Mutating a minibinder against thioredoxin

The target is a eukaryotic thioredoxin: MVHHVKDQGDLEAKLTEAGASLVVIDFFATWCGPCKIIAPKLEELSAEYPDVVFLKVDVDECEDIATDYNISAMPTFVFIKNKEKVESFSGASYDLLKEKVLKLK

The starting minibinder is: QQRYRPTRFMRRLIRKQIRDLEEYAEEDEEAAELLRIAEAMEEEEEIDYYELGELYERYERIIRRLRRRRALQ

Structure prediction before any mutation:
């Protein structure tokens, strides 16, 4: 299941709870067509890899989070381990998303 | 129609689109057209989310095409 982040405190709690587990953050907007297309694929991926923490952040609901991560395109996927960003990319490529999850998990 | 006051993120995104499109507007008619749309949208007090989504999709498609064209030159 992909967790919809409510605010910065919620994000911080999830990053802390994840520990050394890989965290994948999907930065999206409700008006972003490619974001809507890949969203069900992200849910499928989260079910396939239950040891990976999947989060989503609506850039309009959480402007401060989007600013902190310098988000300038959507969707943007940010990969975190031990509370540090280890990789990111933009674009609705499921193949690339799955490749990165497998590499970094 | 869903019209909303632009968030800080929306404004920053539109300004980035303007800067990127300005790079190509003198050489590409579609980039010039989209630049005018983005500039008009930046000045609005409320933005239609459908129009913003259309701008974003067109921008992404055209910028990817134009950057690829330059990489081949």
């Amino acid at each position: 299941m992909v967790h919809h982040v409510k605010d910065q405190g919620d994000l911080e709690a999830k990053l802390t709870e994840a520990g050394a587990s890989l965290v994948v953050i999907d930065f999206f907007a409700t008006w972003c067509g490619p974001c809507k297309i890949i969203a069900p694929k992200l849910e499928e991926l989260s079910a396939e890899y239950p040891d990976v923490v999947f989060l989503k952040v609506d850039v309009d609901e959480c402007e401060d989070i989007a600013t902190d991560y310098n988000i300038s395109a959507m969707p943007t996927f940010v990969f975190i381990k031990n509370k540090e960003k280890v990789e990111s990319f933009s674009g609705a490529s499921y193949d690339l998303l799955k490749e990165k999850v497998l590499k970094l998990k | 129609q869903q019209r909303y006051r632009p968030t800080r993120f929306m404004r920053r995104l539109i300004r980035k689109q303007i800067r990127d499109l300005e790079e190509y507007a003198e050489e590409d008619e579609e980039a010039a057209e989209l630049l005018r749309i983005a500039e008009a949208m930046e000045e609005e007090e409320e933005i239609d989310y459908y129009e913003l989504g259309e701008l974003y999709e067109r921008y992404e498609r055209i910028i990817r095409r134009l950057r690829r064209r330059r990489a081949l030159q």

Every gain, loss or lack of change described here is a computational estimate, as is every structure, and none is a measurement.

The first design applies T7N+K16H+Y56W to the starting sequence, our baseline. In the binder, loop residue Thr7 hydrogen-bonds to target Asp60 and touches target Glu63, Lys16 in helix 1 rests on target Ser72, and Tyr56 in helix 3 lies against target Trp31 and Met74, hydrogen-bonding to the latter's backbone. The combination is predicted to be detrimental to binding. The variant cannot be placed reliably on the target, so no single mutation can be blamed.

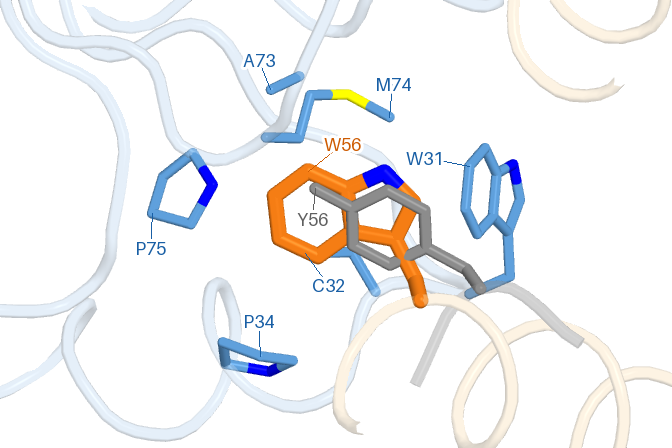
Y56W beside target Trp31, Pro34 and Met74, with the old side chain gray, the new one orange and target residues blue. The close-ups each come from a single predicted structure, whose polar contacts are dashed; the text counts only contacts that most of the models share.

Next comes T7H+G53W+Y56M, which replaces the same Thr7 and Tyr56 along with Gly53, a helix 3 residue that grazes target Trp31. With these mutations, the binder is expected to bind less avidly. No dependable binding mode emerges. Methionine cannot reproduce the tyrosine's hydrogen bond, and tryptophan may be too large for the space beside a glycine.

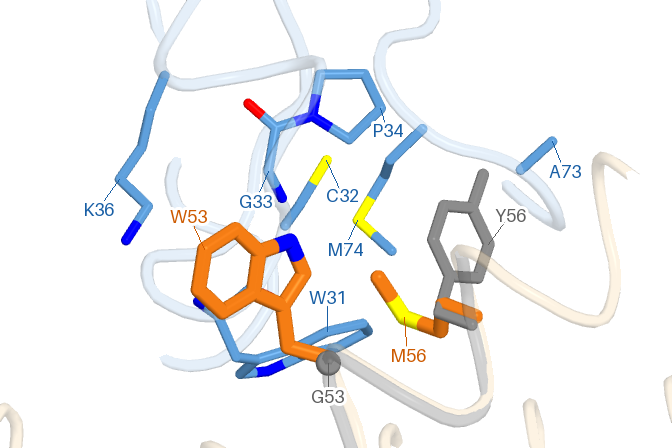
Y56M and G53W, laid onto the baseline's pose, near target Trp31, Pro34 and Met74.

In R12K+E60M, the binder gives up Arg12 in helix 1, which hydrogen-bonds to target Thr67, and Glu60 in helix 3, which just reaches target Ala73. The variant is computed to bind about as strongly, and the baseline stays. Neither new residue keeps a steady contact, suggesting that the bond to target Thr67 contributes little.

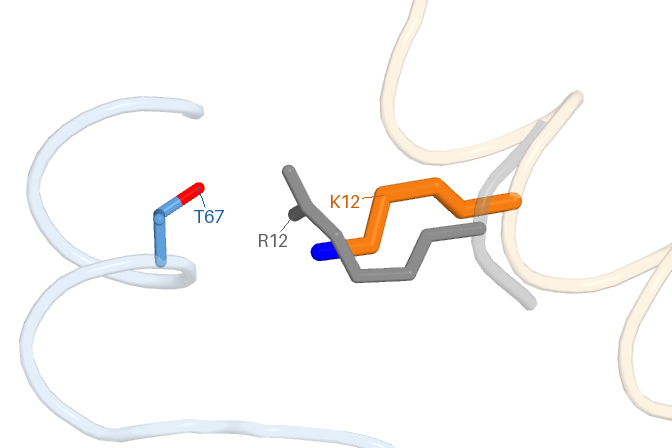
R12K beside target Thr67.

R8K+F9L+K16S alters helix 1 of the binder. Arg8 uses its backbone to hydrogen-bond to target Glu63, Phe9 nestles among target Val59, Ala66, Ile71 and Met74, and Lys16 meets target Ser72. Relative to the baseline, the predicted effect on binding is harmful. The complex is too uncertain to read, but leucine may fill that hydrophobic patch less fully than an aromatic ring.

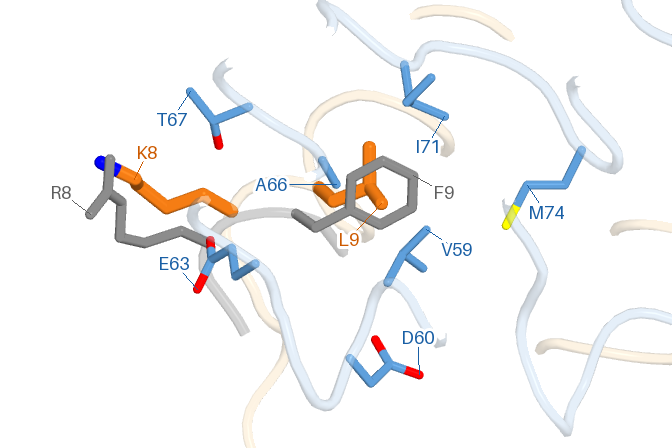
F9L and R8K with target Val59, Glu63, Ala66, Ile71 and Met74.

G53S+Y56H changes the binder glycine bordering target Trp31 and the tyrosine bonded to the backbone of target Met74. With this pair, the binder is modelled as holding the target less tightly. Its position is unresolved, so contacts cannot tell us whether one mutation or the pairing is responsible.

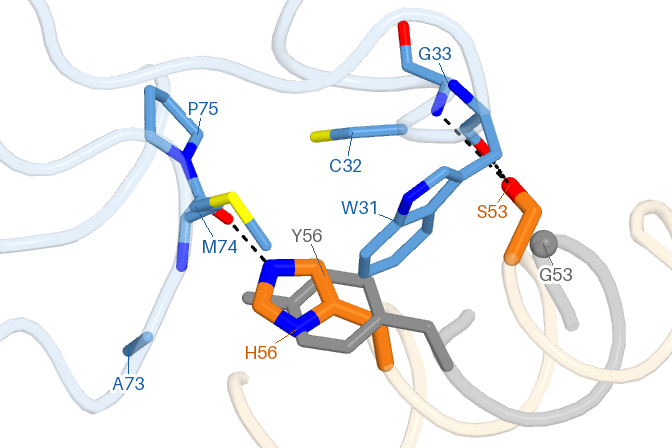
Y56H and G53S near target Trp31, Ala73 and Met74.

Now consider Y4R+M10Q+E26D. Binder Tyr4 and Asp26's predecessor, Glu26, sit in loops without lasting target contacts, while Met10 in helix 1 brushes target Trp31 and Asp60. The variant is predicted to bind far more strongly, and all three mutations enter the baseline. Gln10 lies against both of those target residues and hydrogen-bonds to Asp60, while Arg4 and Asp26 make no steady contact and Thr7 loses touch with target Glu63. An amide can donate a hydrogen bond to a carboxylate, as methionine cannot, which offers a plausible explanation, although M10Q is not tested alone.

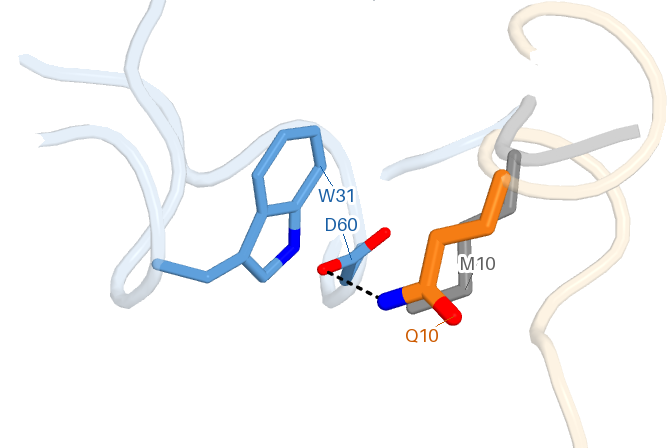
M10Q beside target Trp31 and Asp60.

F9M+G53N+E60D replaces the binder's Phe9, in the hydrophobic patch around target Val59, together with Gly53 and Glu60, which lightly touch target Trp31 and Ala73 respectively. Against the new baseline, the set is expected to be highly detrimental to binding. There is no trustworthy structure to inspect. A flexible methionine may be a poor substitute for the flat, rigid ring, but the other mutations could also contribute.

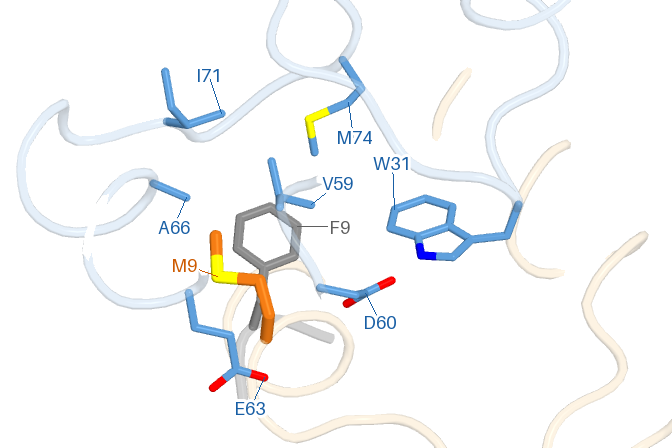
F9M among target Val59, Ala66, Ile71 and Met74.

L52Y+Y56V+E57W reworks helix 3, where binder Leu52 leans on target Trp31, Tyr56 on target Trp31 and Met74, and Glu57 on target Pro34. With these changes, the computed binding is much less avid, and the binder finds no reliable placement. Valine is short, lacks a hydrogen-bonding side chain and is a modest helix former, while the added rings may crowd the surface.

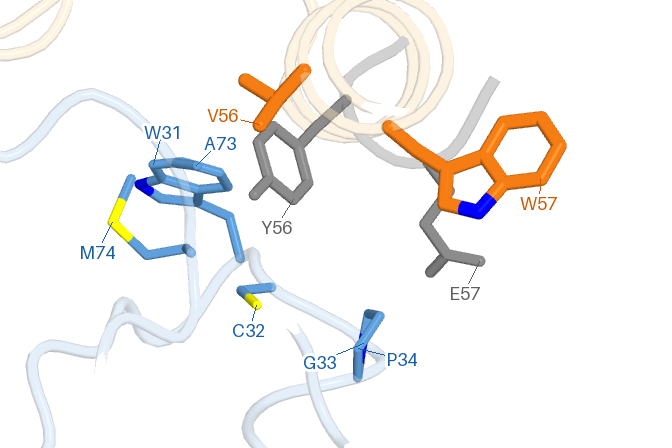
Y56V and E57W near target Trp31, Pro34 and Met74.

Q10A+R36E+L52I changes binder Gln10, which engages target Trp31 and Asp60, Arg36 in helix 2, which has no steady partner on the target, and Leu52, which meets target Trp31. The variant is predicted to bind far more weakly. Ile52 still reaches that tryptophan, but neither Ala10 nor Glu36 holds a target contact. This supports an important role for Gln10, without excluding effects of the charge reversal or the branched isoleucine.

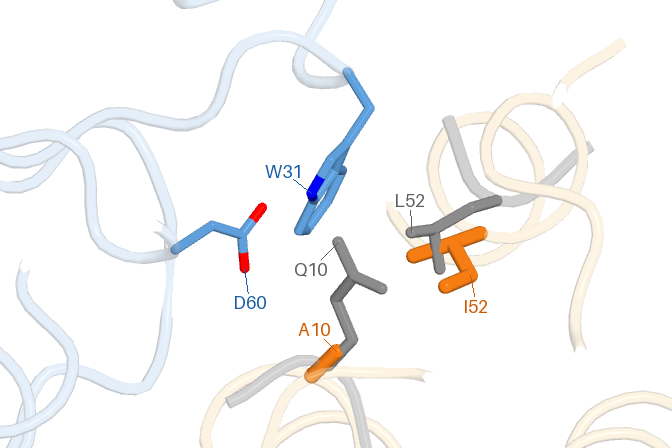
Q10A and L52I with target Trp31 and Asp60.

G53S+E60M concerns binder residues at the fringe, Gly53 near target Trp31 and Glu60 near target Ala73. The pair is modelled as unfavorable for binding relative to the baseline. Ser53 now presses against target Trp31 and hydrogen-bonds to its backbone, while Met60 only skims target Ala73. However, Gln10 loses its contact with target Trp31, and Glu57 its contact with target Pro34. A new hydrogen bond may not repay the packing disturbed around it.

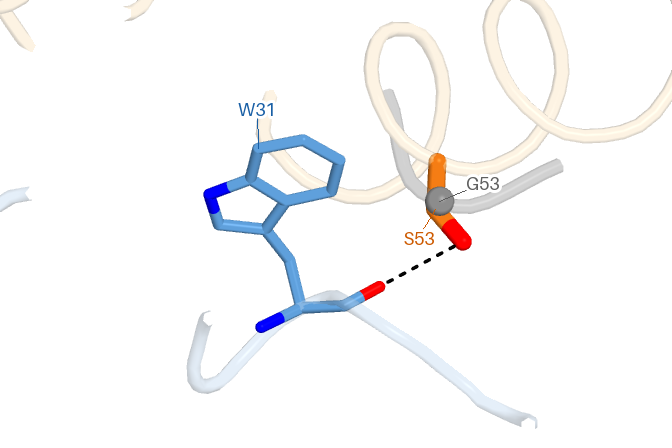
G53S beside target Trp31.

In D26E+E33A+Y56F, binder Asp26 in a loop and Glu33 in helix 2 have no persistent target contacts, whereas Tyr56 bonds to the backbone of target Met74. With these mutations, the binder is expected to bind less avidly. Phe56 contacts target Trp31, Cys32, Pro34 and Met74, and Phe9 gains contact with target Trp31, but the hydrogen bond disappears with the hydroxyl. Broader packing seems not to replace that bond, though the other mutations may matter too.

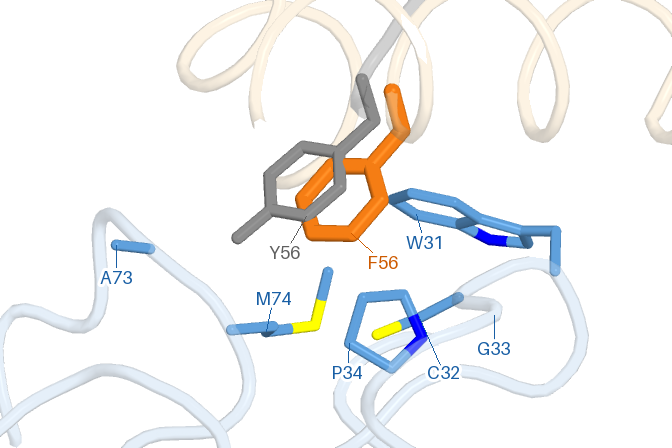
Y56F among target Trp31, Cys32, Pro34 and Met74.

The next design is R12K+Q17E+E60M. In the current baseline, binder Arg12 only grazes target Thr67, Gln17 in helix 1 has no steady target contact, and Glu60 brushes target Ala73. The variant is computed to bind more strongly and becomes the baseline. Lys12 and Met60 remain marginal and Glu17 makes no lasting contact, but Glu57 gains a hydrogen bond to the backbone of target Gly33. Since R12K+E60M was neutral earlier, Q17E or the changed background may make the difference. The mutated residues' own contacts do not explain it.

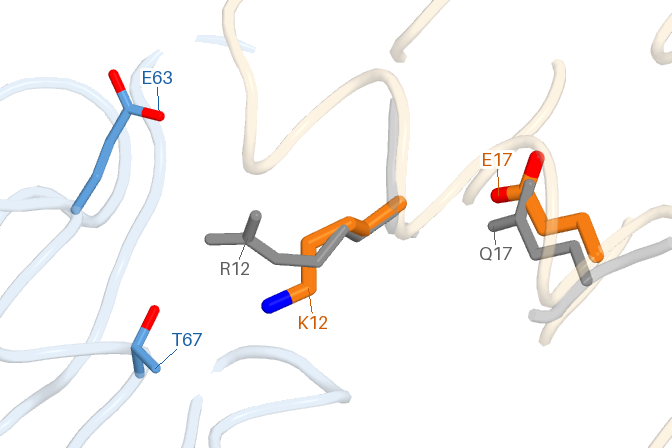
R12K and Q17E with target Glu63 and Thr67.

Y49Q+Y56H replaces two helix 3 tyrosines that lie against target Trp31, the second also bonding to the backbone of target Met74. The pair is predicted to benefit binding, and both mutations are carried forward. Gln49 still touches target Trp31, and His56 keeps the backbone bond while contacting target Trp31, Ala73 and Met74. Binder Phe9, Leu13 and Met60 gain packing with target Glu63, Ser72 and Ala73 respectively, although Glu57 loses its bond to target Gly33. A smaller ring that can still hydrogen-bond may let the surfaces settle closer. Y56H fared worse alongside G53S in the starting sequence, so its value appears to depend on context.

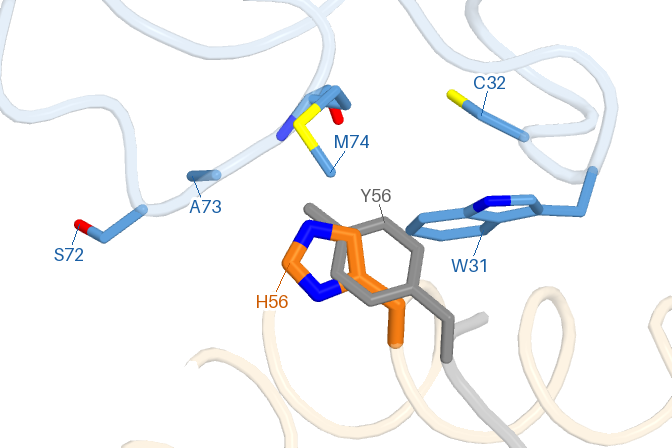
Y56H near target Trp31, Ala73 and Met74.

T7Y+R64N changes binder Thr7, hydrogen-bonded to target Asp60, and Arg64 in helix 3, which in this baseline bonds to the backbone of target Ser90. With this pair, the modelled binding is much less avid. Neither new residue holds a contact. The backbone bonds from Arg8 and Phe9 to target Glu63 also vanish, as does the packing of His56 against target Met74. Threonine may help position the start of helix 1, but its loss cannot be separated from that of Arg64.

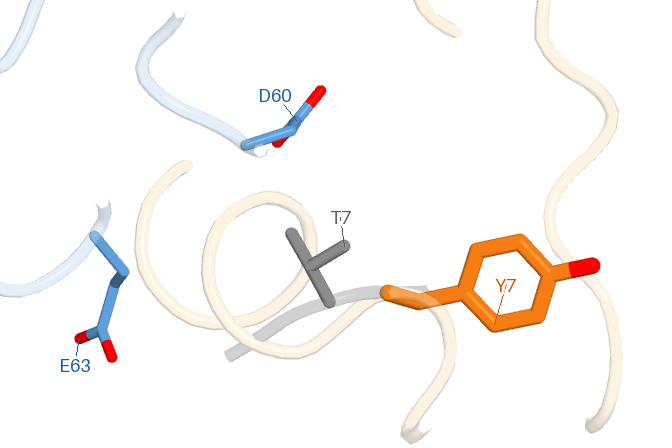
T7Y beside target Asp60 and Glu63.

F9L+L52M+G53W alters binder Phe9 in the target's hydrophobic patch, plus Leu52 and Gly53 beside target Trp31. The variant is expected to bind far less strongly. Its arrangement on the target is uncertain. Both F9L and G53W appeared in earlier losing designs, consistent with an underfilled patch, crowding near target Trp31, or both.

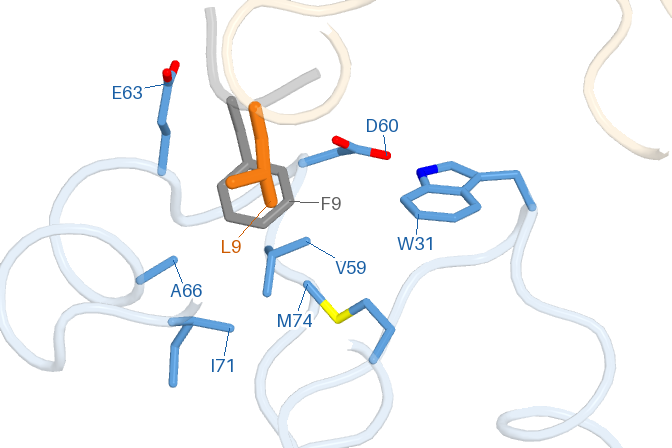
F9L among target Val59, Ala66, Ile71 and Met74.

T7R+R8H+K16H replaces binder Thr7, bonded to target Asp60, Arg8, whose backbone bonds to target Glu63, and Lys16, resting on target Ser72. Relative to the baseline, this is predicted to be very damaging to binding. Arg7 touches target Asp60 without a hydrogen bond, His8 only skims target Glu63, and His16 preserves the contact with target Ser72. The lost bonds are a likely cause. Notice that placing a positive charge beside a carboxylate does not guarantee a useful pairing.

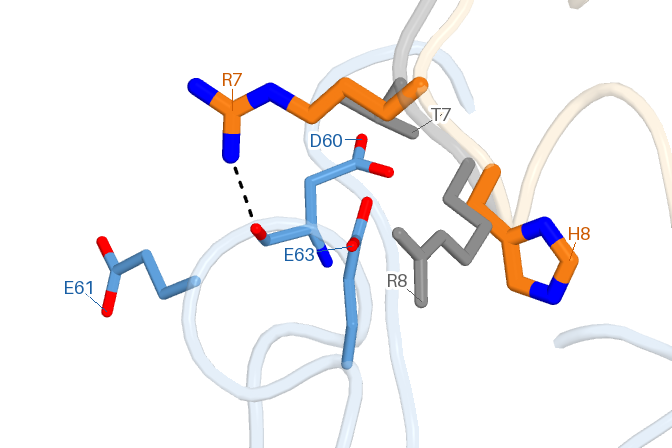
T7R and R8H near target Asp60, Glu61 and Glu63.

F9S+L52Y+H56F changes binder Phe9 in the hydrophobic patch, Leu52 against target Trp31, and His56, bonded to the backbone of target Met74. The variant is computed to bind far more weakly. Ser9 touches target Val59 and bonds to its backbone but leaves the rest of the patch. Tyr52 and Phe56 keep their predecessors' packing, without the bond to target Met74. Gln10 also loses target Asp60, and Gln49 loses target Trp31. Reduced hydrophobic burial and lost polar anchors probably act together.

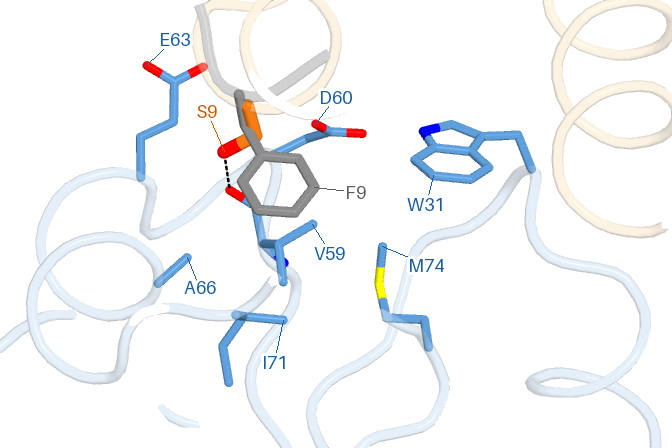
F9S with target Val59, Asp60, Ile71 and Met74.

The best design overall is therefore Y4R+M10Q+R12K+Q17E+E26D+Y49Q+Y56H+E60M, which has a confidently modelled interface and is predicted to bind far better than the start.

Its sequence is: QQRRRPTRFQRKLIRKEIRDLEEYADEDEEAAELLRIAEAMEEEEEIDQYELGELHERYMRIIRRLRRRRALQ

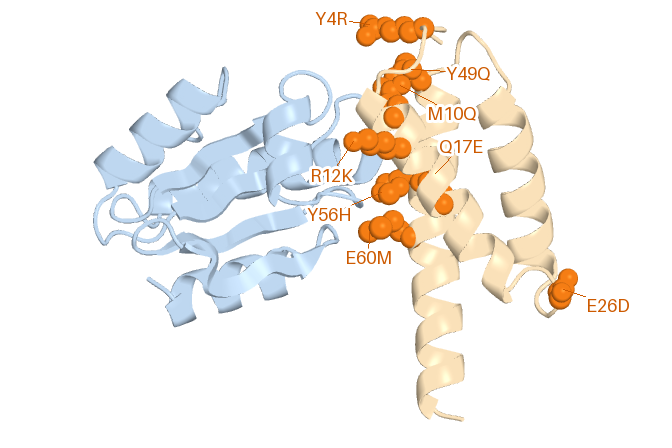
The whole final complex, with the target pale blue, the binder pale orange and side chains that differ from the start as orange spheres.

The predictions favor a binder that surrounds target Trp31 and covers the hydrophobic patch formed by target Val59, Ala66, Ile71 and Met74. Binder Gln10, Leu13, Gln49, Leu52 and His56 do the first job, and Phe9 does the second. Every design with leucine, methionine or serine at position 9 fares worse, though always in company with other mutations.

They also favor well-placed hydrogen bonds around that core: a small hydroxyl-bearing Thr7 and the amide of Gln10 for target Asp60, the binder backbone at positions 8 and 9 for target Glu63, and a hydrogen-bonding ring at position 56, tyrosine or in the final context histidine, for the backbone of target Met74. At the rim, the long side chains of binder Lys16, Glu57, Met60 and Arg64 reach target Ser72, Pro34, Ala73 and Ser90 respectively.

The predictions discourage bulky residues at binder position 7, side chains at position 56 that cannot make the backbone bond, and replacing Gly53, since every design that does so loses ground. Because these mutations come in groups, each preference is an inference, and any new contact should be weighed against what the rest of the interface gives up.